# Designing an antibody Fv against the sulfur carrier protein ThiS

How can one binder satisfy charged and oily side chains that lie side by side? This site on ThiS from Bacillota mixes both, largely in loops and helices. Covering a nonpolar group is generally favorable, but covering a charge strips away water that a polar partner must replace.

Target sequence: MIVNGKEKKQETPISLTEFLTREGYDGQRVAVEKNGEIIPRAKHPDIQLSDIDTLEIVHFVGGG

Starting Fv: VH: QITLKESGPTLVKPTQTLTLTCTFSGFSFNTPGLYMSWIRQPPGKALEWLASISSSDSKLNNPSLKSRLTVTKDTSKNQVVLTMTNMDPVDTATYYCARDVLNIKRRERDDIWGQGTLVTVSS VL: DIQMTQSPSSLSTSVGDRVTITCRASQDVFNLVAWYQQKPGKAPKLLIYAADRLASGVASRFSGSGSGTDFTFTISSLQPEDVATYFCQQDLGEPETFGQGTKLEIK

The predicted pose of the binder on its target:
């Protein structure tokens, strides 16, 4: 799996919510792009990640 | 082919609990990325999202209403049920059930709405 | 909540004209904006998602553009059947929120 341009091995499927928590992200403070598509935050719990996925994770600062 | 139909009372008194049922056909509620949502529209006003439930039983409530809302599903009956407590005249709206499937791999969004049911809250 | 501010609130124009409606988000929503058409007494119909992607079965005269906070919906040549209310929606944040709509009429 590629995360922000760095290889990160993911041997078993994991939900996006679990991945963000494990890696120390606040899911309410990030926007996640999986394989070129921005994922709505409400749908993070139902998104499964595998070793073939590419993620871009961006901190959402909330400035208008 | 795919159909969604909202059912329940059309007139509710203030303080009563509203229960609406969305009965669907033409698909299985087991598809990954499938959400069933409840959205309402007061007459002449903007749509407001209320609650969603996913095929994996993830439940989401609008934070401004979360203490009043319960969403559940019964896959054996092809139903999604919304319960909303302590109804008030400002809750008068058309209530819609909607099916939303976001297929990220195919860059597709499939969005189907029921026809809606008007619920009037009046003493 | 992420506020979606839509303009104009109403628009009256002629068949064949180009129609432009705008929507501004109170914070960055990336490209997670959809545009809906709603005719009186009917459920909303999805026209555009992900800011610029045409939904299946939707006529090519409808289009969208924008990213971040500023979004535009366009009808390239207005047809009589396009009389409706149009509204934007963001679904980056919870709750998802809708613009208050633009009522489109024909002169």
């Amino acid at each position: 799996m590629i995360v922000n341009g760095k290889e990160k091995k993911q041997e078993t499927p994991i939900s996006l919510t679990e991945f963000l928590t494990r890696e120390g992200y606040d899911g309410q403070r990030v926007a996640v792009e999986k394989n070129g598509e921005i994922i709505p935050r409400a749908k993070h719990p139902d998104i499964q990640l595998s070793d073939i996925d590419t993620l871009e994770i961006v901190h959402f600062v909330g400035g208008g | 082919q795919i159909t969604l139909k909202e059912s329940g009372p059309t007139l509710v008194k203030p303080t009563q609990t509203l229960t609406l049922t969305c009965t669907f056909s033409g698909f299985s509620f087991n598809t990954p990325g499938l959400y069933m949502s409840w959205i309402r529209q007061p007459p002449g006003k903007a749509l407001e999202w209320l609650a969603s439930i996913s095929s994996s039983d993830s439940k989401l409530n609008n934070p401004s209403l979360k203490s009043r809302l319960t969403v559940t599903k019964d896959t054996s009956k092809n139903q999604v049920v919304l319960t909303m407590t302590n109804m008030d005249p400002v809750d008068t709206a058309t209530y819609y059930c909607a099916r939303d499937v976001l297929n990220i791999k195919r860059r597709e969004r499939d969005d189907i709405w029921g026809q809606g049911t008007l619920v009037t809250v009046s003493s | 909540d992420i506020q979606m501010t839509q303009s104009p609130s109403s628009l009256s124009t002629s068949v064949g004209d180009r129609v432009t409606i705008t929507c501004r988000a109170s914070q960055d929503v990336f490209n997670l904006v959809a545009w809906y058409q709603q005719k009186p007494g009917k459920a909303p119909k999805l026209l555009i998602y992900a800011a610029d992607r045409l939904a299946s079965g939707v006529a090519s005269r409808f289009s969208g553009s924008g990213s971040g906070t500023d979004f535009t919906f366009t009808i390239s040549s207005l047809q009589p059947e396009d009389v409706a209310t149009y509204f934007c929606q963001q679904d980056l944040g919870e709750p998802e929120t809708f613009g208050q709509g633009t009522k489109l009429e024909i002169k």

All structures and effects on binding described here are computed, and none is measured. Binder residues are marked heavy or light, and numbering runs sequentially along each chain. Each round makes one mutation in the best design so far and is judged against that design.

Round 1. What does heavy L60D do in CDR-H2? Prediction: the variant is less likely to bind, by the model. A nonpolar side chain becomes a short acid, which is costly to bury. Neither the start nor the variant has a reliable placement on the target, however, so contacts cannot explain the decline. The starting design stays.

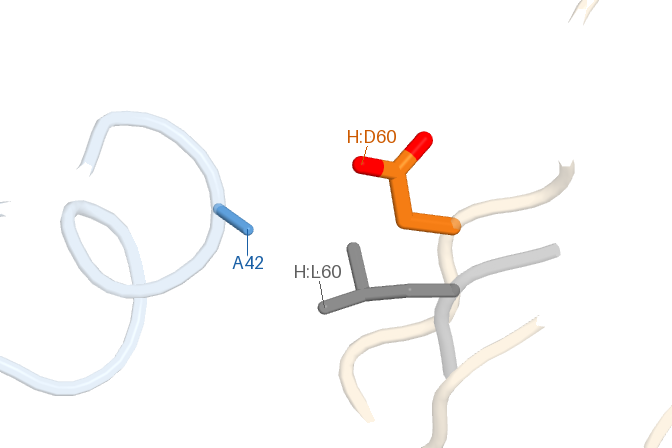
Heavy L60D near target A42, with the old side chain gray, the new one orange and target residues blue. Dashes in these pictures mark polar contacts in a single prediction; the description keeps to bonds found in a majority of the models.

Round 2. How does heavy S54R, in the same loop, fare? Prediction: binding is weaker in the model. A small hydroxyl side chain gives way to a long, positive one. Again the binding geometry is uncertain before and after, so no particular contact can be blamed, and serine remains.

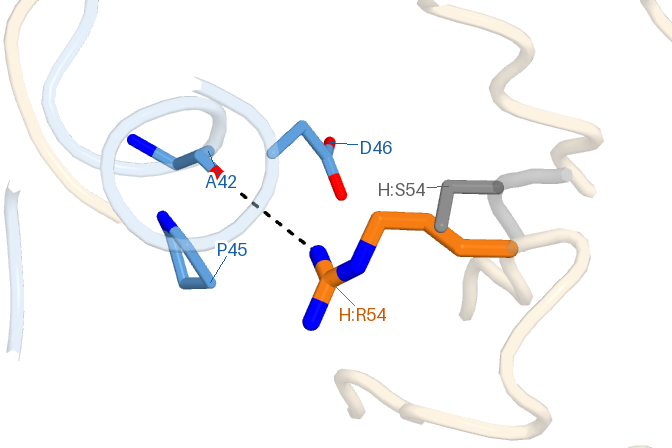
Heavy S54R with target A42, P45 and D46.

Round 3. What follows from heavy Y35Q in CDR-H1? Prediction: the model finds this design more likely to bind. The Fv now takes a definite position, with the glutamine just brushing target A42 and K43. Such faint contact suggests that removing the bulky ring matters more than anything the amide adds. The mutation is carried forward.

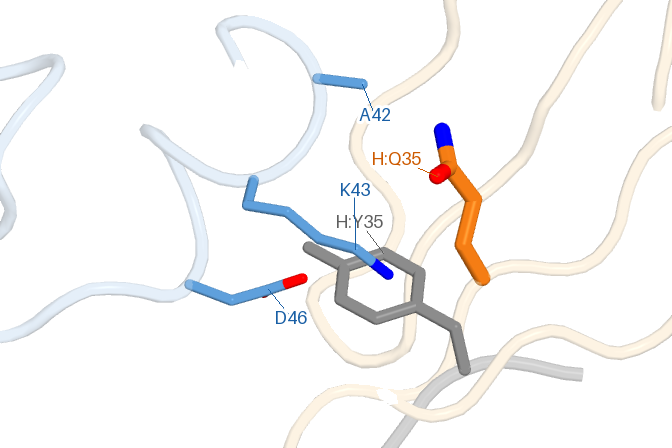
Heavy Y35Q with target A42, K43 and D46.

Round 4. Does heavy I104L in CDR-H3 make a difference? Prediction: computed binding is stronger. Isoleucine and leucine both rest against target E37, I39 and I47, so the partners alone do not explain the gain. Moving the branch point away from the backbone may allow a more comfortable fit. The best design so far now carries heavy Y35Q and I104L.

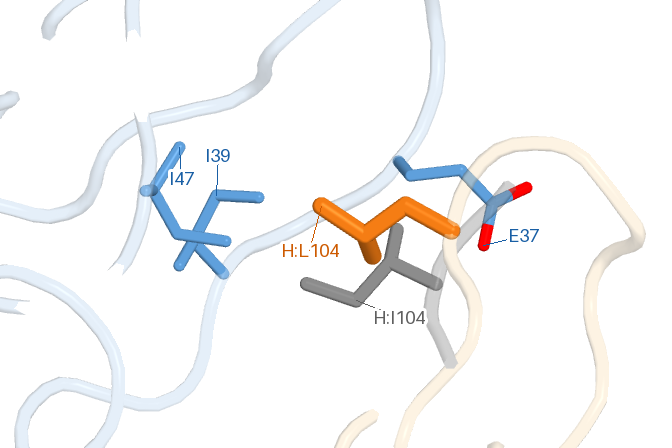
Heavy I104L with target E37, I39 and I47.

Round 5. What happens with heavy S54D in CDR-H2? Prediction: this variant is far less likely to bind, by the model. The serine hydrogen-bonds to target D46, whereas the aspartate variant has no dependable pose. Replacing a hydrogen-bond donor with a negative charge beside another acid probably causes repulsion. Since arginine also loses in round 2, small size may matter as well as charge. Serine is kept.

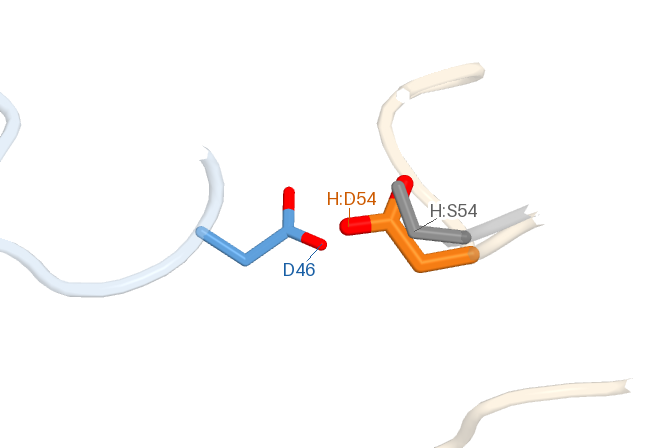
Heavy S54D near target D46, with the variant laid onto the earlier design's pose.

Round 6. What is the effect of heavy G33E in CDR-H1? Prediction: modelled binding is about the same. Both residues hydrogen-bond to target K43 through their backbone, which needs no particular side chain. Light D91 gains a backbone-to-backbone hydrogen bond with target R41, without evident benefit. The mutation is not retained.

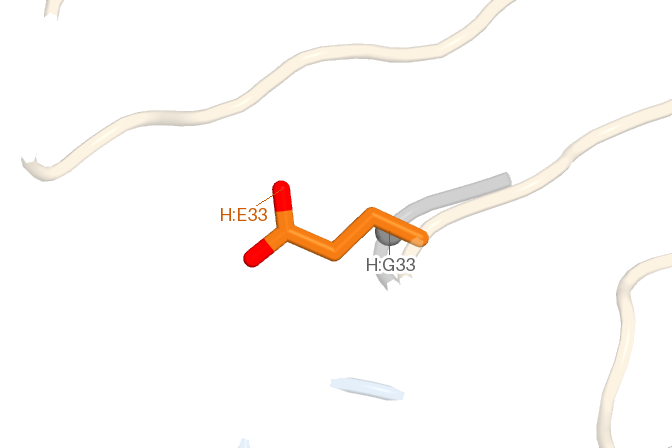
Heavy G33E, with no target residue close enough to be drawn.

Round 7. How does the design respond to heavy Q35E in CDR-H1? Prediction: binding is expected to weaken. In the best design so far, the glutamine hydrogen-bonds to the backbone of target A42. Glutamate instead forms a salt bridge with target K43. Light D91 gains its backbone bond to target R41, while heavy R107 stops packing against target E37. The new ion pair may not repay the cost of partly burying an acid, and glutamine stays.

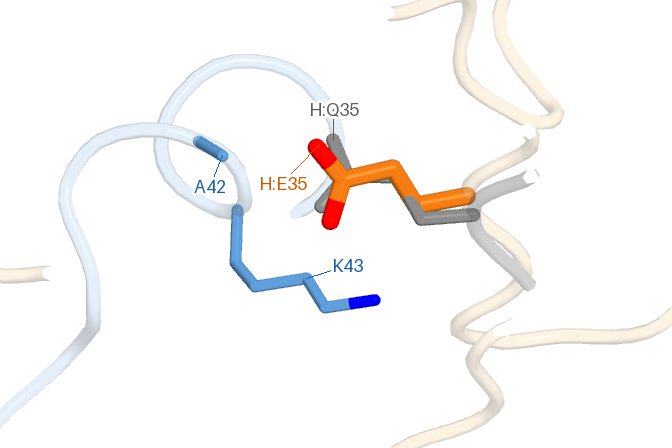
Heavy Q35E with target A42 and K43.

Round 8. What does heavy R107A do in CDR-H3? Prediction: the model rates binding as less likely. Arginine lies along target E37 and forms a salt bridge with it, while alanine makes no lasting contact with the target. Losing both the charge pairing and the packing is the likely cost, and the mutation is dropped.

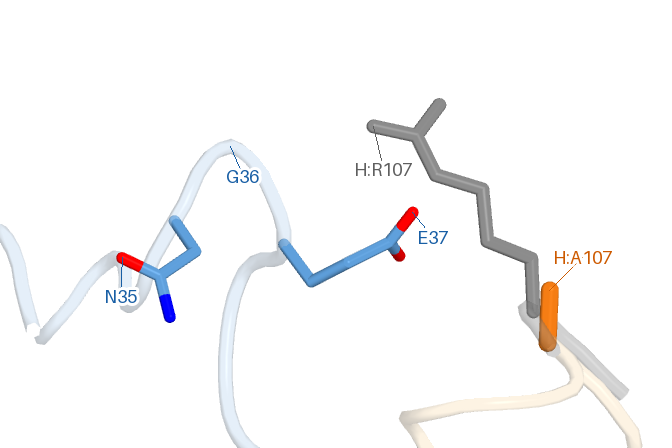
Heavy R107A with target N35, G36 and E37.

Round 9. What comes of light N31Y in CDR-L1? Prediction: there is little change in computed binding. Asparagine only grazes target I38, whereas tyrosine packs against it and hydrogen-bonds to its backbone. Light F30 also comes to rest on target F60. These added contacts bring no clear advantage, for reasons the contacts do not reveal, so asparagine remains.

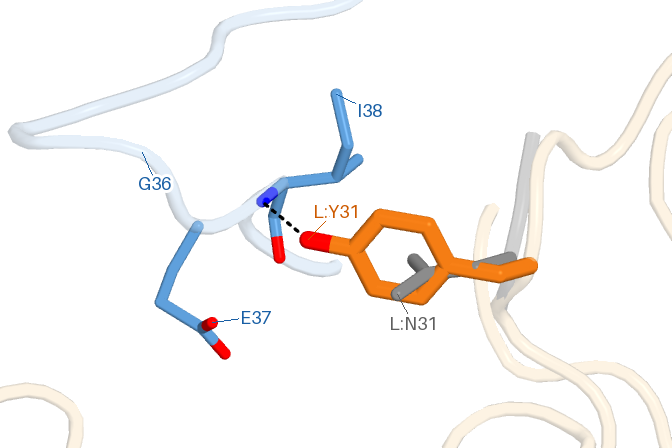
Light N31Y with target G36, E37 and I38.

Round 10. How does heavy Q35S in CDR-H1 compare? Prediction: it is about as likely to bind, by the model. The hydrogen bond to the backbone of target A42 is exchanged for one to target K43. Elsewhere, hydrogen bonds appear between heavy S55 and target D46, the heavy D100 backbone and target K43, and the backbones of light D91 and target R41. This looks like an equivalent arrangement, and it is not adopted.

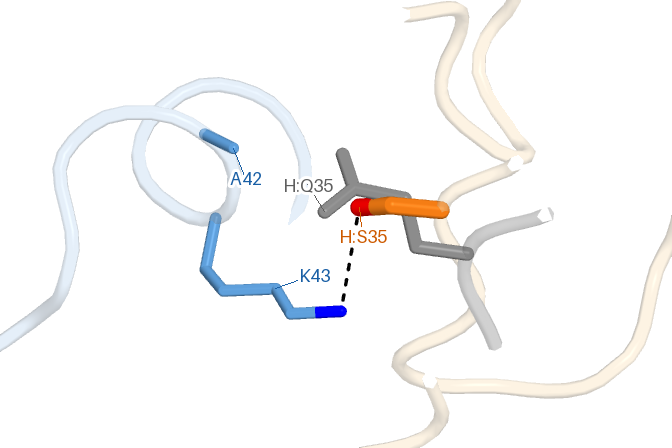
Heavy Q35S with target A42 and K43.

Round 11. What about heavy Q35V at the same position? Prediction: modelled binding holds roughly level. Valine gives up the hydrogen bond and nestles against target A42 and K43. Heavy S55 gains backbone and side-chain hydrogen bonds to target D46, and heavy L60 meets target R41, but heavy R107 loses its packing on target E37. A polar side chain therefore seems optional at heavy position 35. Glutamine stays in place.

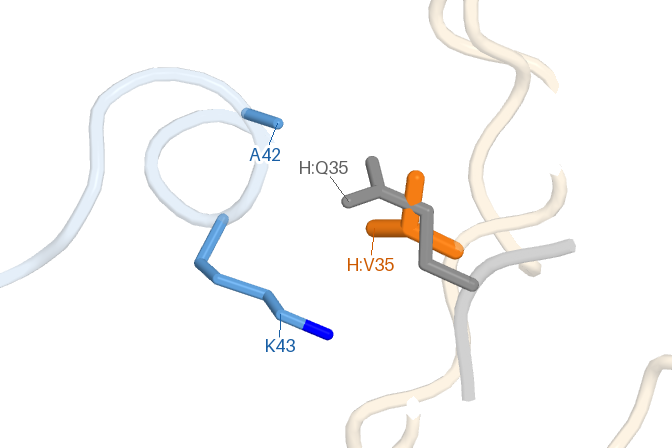
Heavy Q35V with target A42 and K43.

Round 12. And how does heavy Q35I fare? Prediction: computed binding is weaker. Isoleucine packs against target K43, but has neither glutamine's hydrogen bond to target A42 nor valine's packing there. New hydrogen bonds from heavy S55 to target D46 and light D91 to target R41 do not compensate. Larger than valine and less flexible than glutamine, isoleucine may fit this space awkwardly. It is set aside.

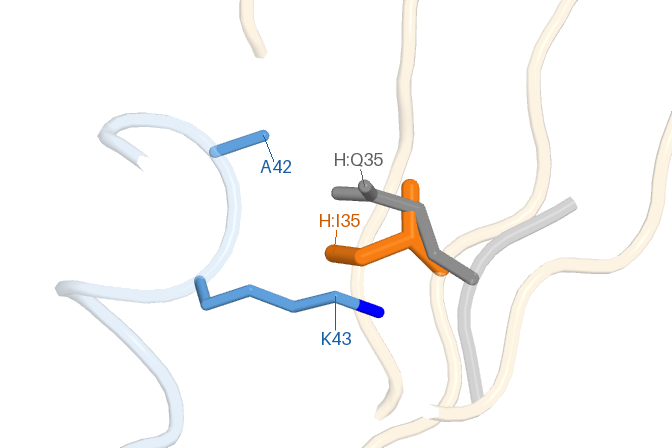
Heavy Q35I with target A42 and K43.

Round 13. What happens with light L92Q in CDR-L3? Prediction: binding becomes far less likely, by the model. Leucine makes a backbone-to-backbone hydrogen bond with target R41 and leans on target F60. With glutamine, the Fv can no longer be placed with confidence. Glutamine could in principle make the same backbone bond, so the nonpolar side chain probably helps seat this loop. Leucine is retained.

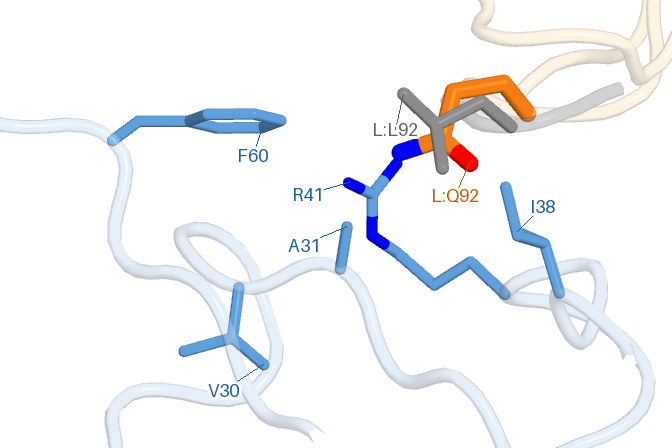
Light L92Q with target V30, A31, I38, R41 and F60.

Round 14. What is the effect of heavy R107H in CDR-H3? Prediction: the model gives weaker binding. Histidine still packs against target E37, but a hydrogen bond replaces the salt bridge. Being shorter and mostly uncharged at neutral pH, it is presumably a poorer partner for the acid. Arginine stays.

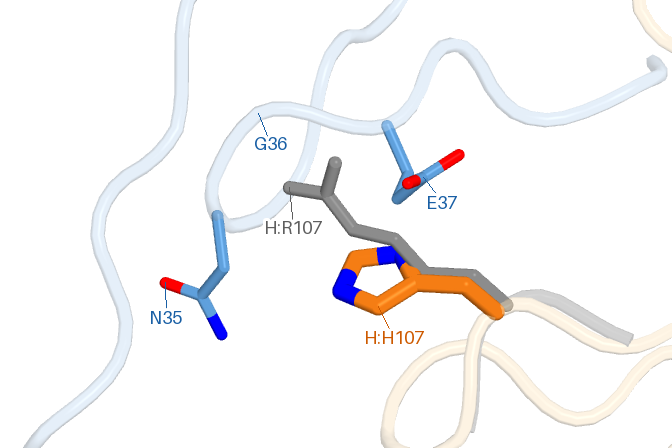
Heavy R107H with target N35, G36 and E37.

Round 15. How does heavy R107I do at that position? Prediction: it is less likely to bind, by the model, and is discarded. Isoleucine preserves packing against target E37 but cannot form the salt bridge. Together with alanine and histidine, it suggests that touching this glutamate is no substitute for reaching it with a positive charge.

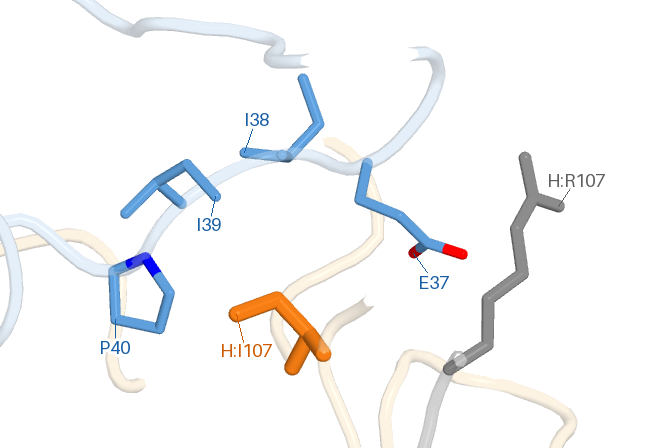
Heavy R107I with target E37, I38, I39 and P40, the old binder laid onto the new pose.

Round 16. What follows from heavy S58L in CDR-H2? Prediction: modelled binding weakens. Serine and leucine both sit against target P45, and light F30 gains packing on target F60, so the contacts do not account for the loss. The extra bulk may be hard to accommodate. Serine is kept.

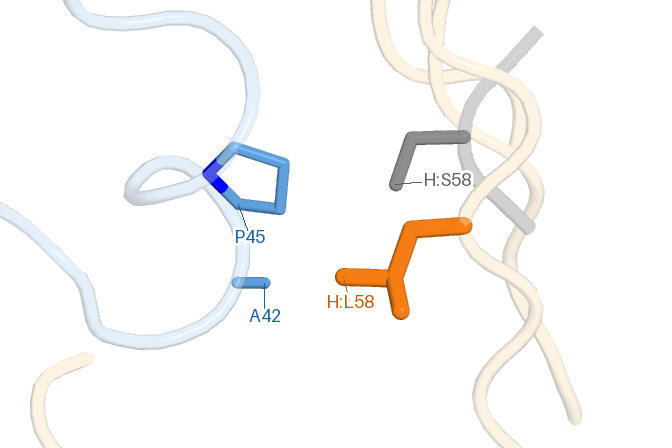
Heavy S58L with target A42 and P45.

Round 17. What does light D91Y do in CDR-L3? Prediction: the design is far more likely to bind, by the model. Both residues contact target P40, but an aromatic face suits a proline ring, whereas a carboxylate gives up water there for little return. The neighbors also adjust: light L92 trades packing on target F60 for packing on target R41, and light E94 gains a hydrogen bond to the backbone of target A42. Both the ring and this adjustment plausibly contribute. The mutation joins the best design so far.

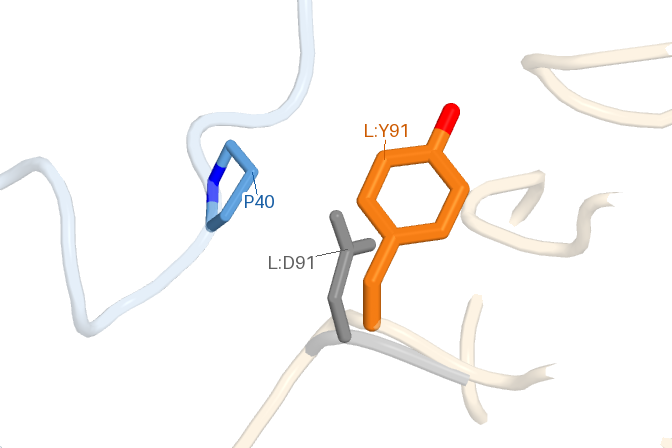
Light D91Y with target P40.

Round 18. With light Y91 in place, how does heavy R107H fare? Prediction: computed binding is weaker again. As in round 14, histidine packs against target E37 and hydrogen-bonds to it, but the salt bridge is gone. The preference for arginine holds in both backgrounds, and the mutation is left out.

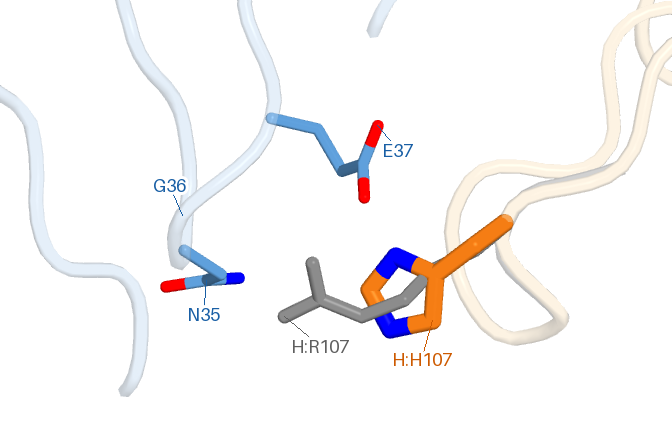
Heavy R107H in the design carrying light Y91, with target N35, G36 and E37.

The best design overall carries heavy Y35Q, heavy I104L and light D91Y. Its predicted binding is far stronger than that of the start, and its interface is modelled with confidence.

Final Fv: VH: QITLKESGPTLVKPTQTLTLTCTFSGFSFNTPGLQMSWIRQPPGKALEWLASISSSDSKLNNPSLKSRLTVTKDTSKNQVVLTMTNMDPVDTATYYCARDVLNLKRRERDDIWGQGTLVTVSS VL: DIQMTQSPSSLSTSVGDRVTITCRASQDVFNLVAWYQQKPGKAPKLLIYAADRLASGVASRFSGSGSGTDFTFTISSLQPEDVATYFCQQYLGEPETFGQGTKLEIK

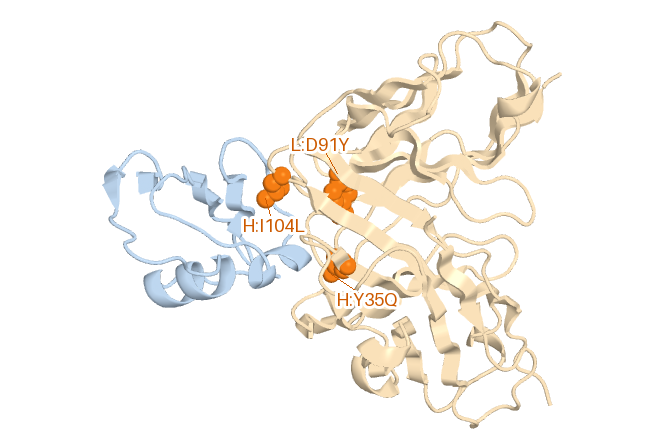
The final complex, with the target pale blue, the binder pale orange and side chains that differ from the start as orange spheres.

What does this target want from a binder? The predictions favor nonpolar cover over target I38, I39 and P40. Light Y91, light L32 and heavy L102 gather around the proline, with tyrosine much preferred to aspartate at light position 91. Heavy L104 covers target I39, and light F30 lies against target A31, I38 and F60. At light position 92, the model favors leucine, which packs on target R41 and pairs with its backbone.

Around this patch, the predictions favor matched polar partners. Target E37 calls for a long, positive side chain at heavy position 107, and target D46 for a small hydrogen-bond donor at heavy position 54. The final model adds hydrogen bonds from heavy S55 and S56 to target D46, and salt bridges from light R53 to target E37 and heavy D100 to target K43, though no mutation tests these. Heavy position 35 accepts glutamine, serine or valine about equally.

The predictions argue against tyrosine, glutamate or isoleucine at heavy 35, aspartate or arginine at heavy 54, leucine at heavy 58, aspartate at heavy 60, glutamine at light 92, and giving up the salt bridge at heavy 107. They favor side chains whose shape and chemistry suit their partners, since extra contacts alone often leave modelled binding no stronger.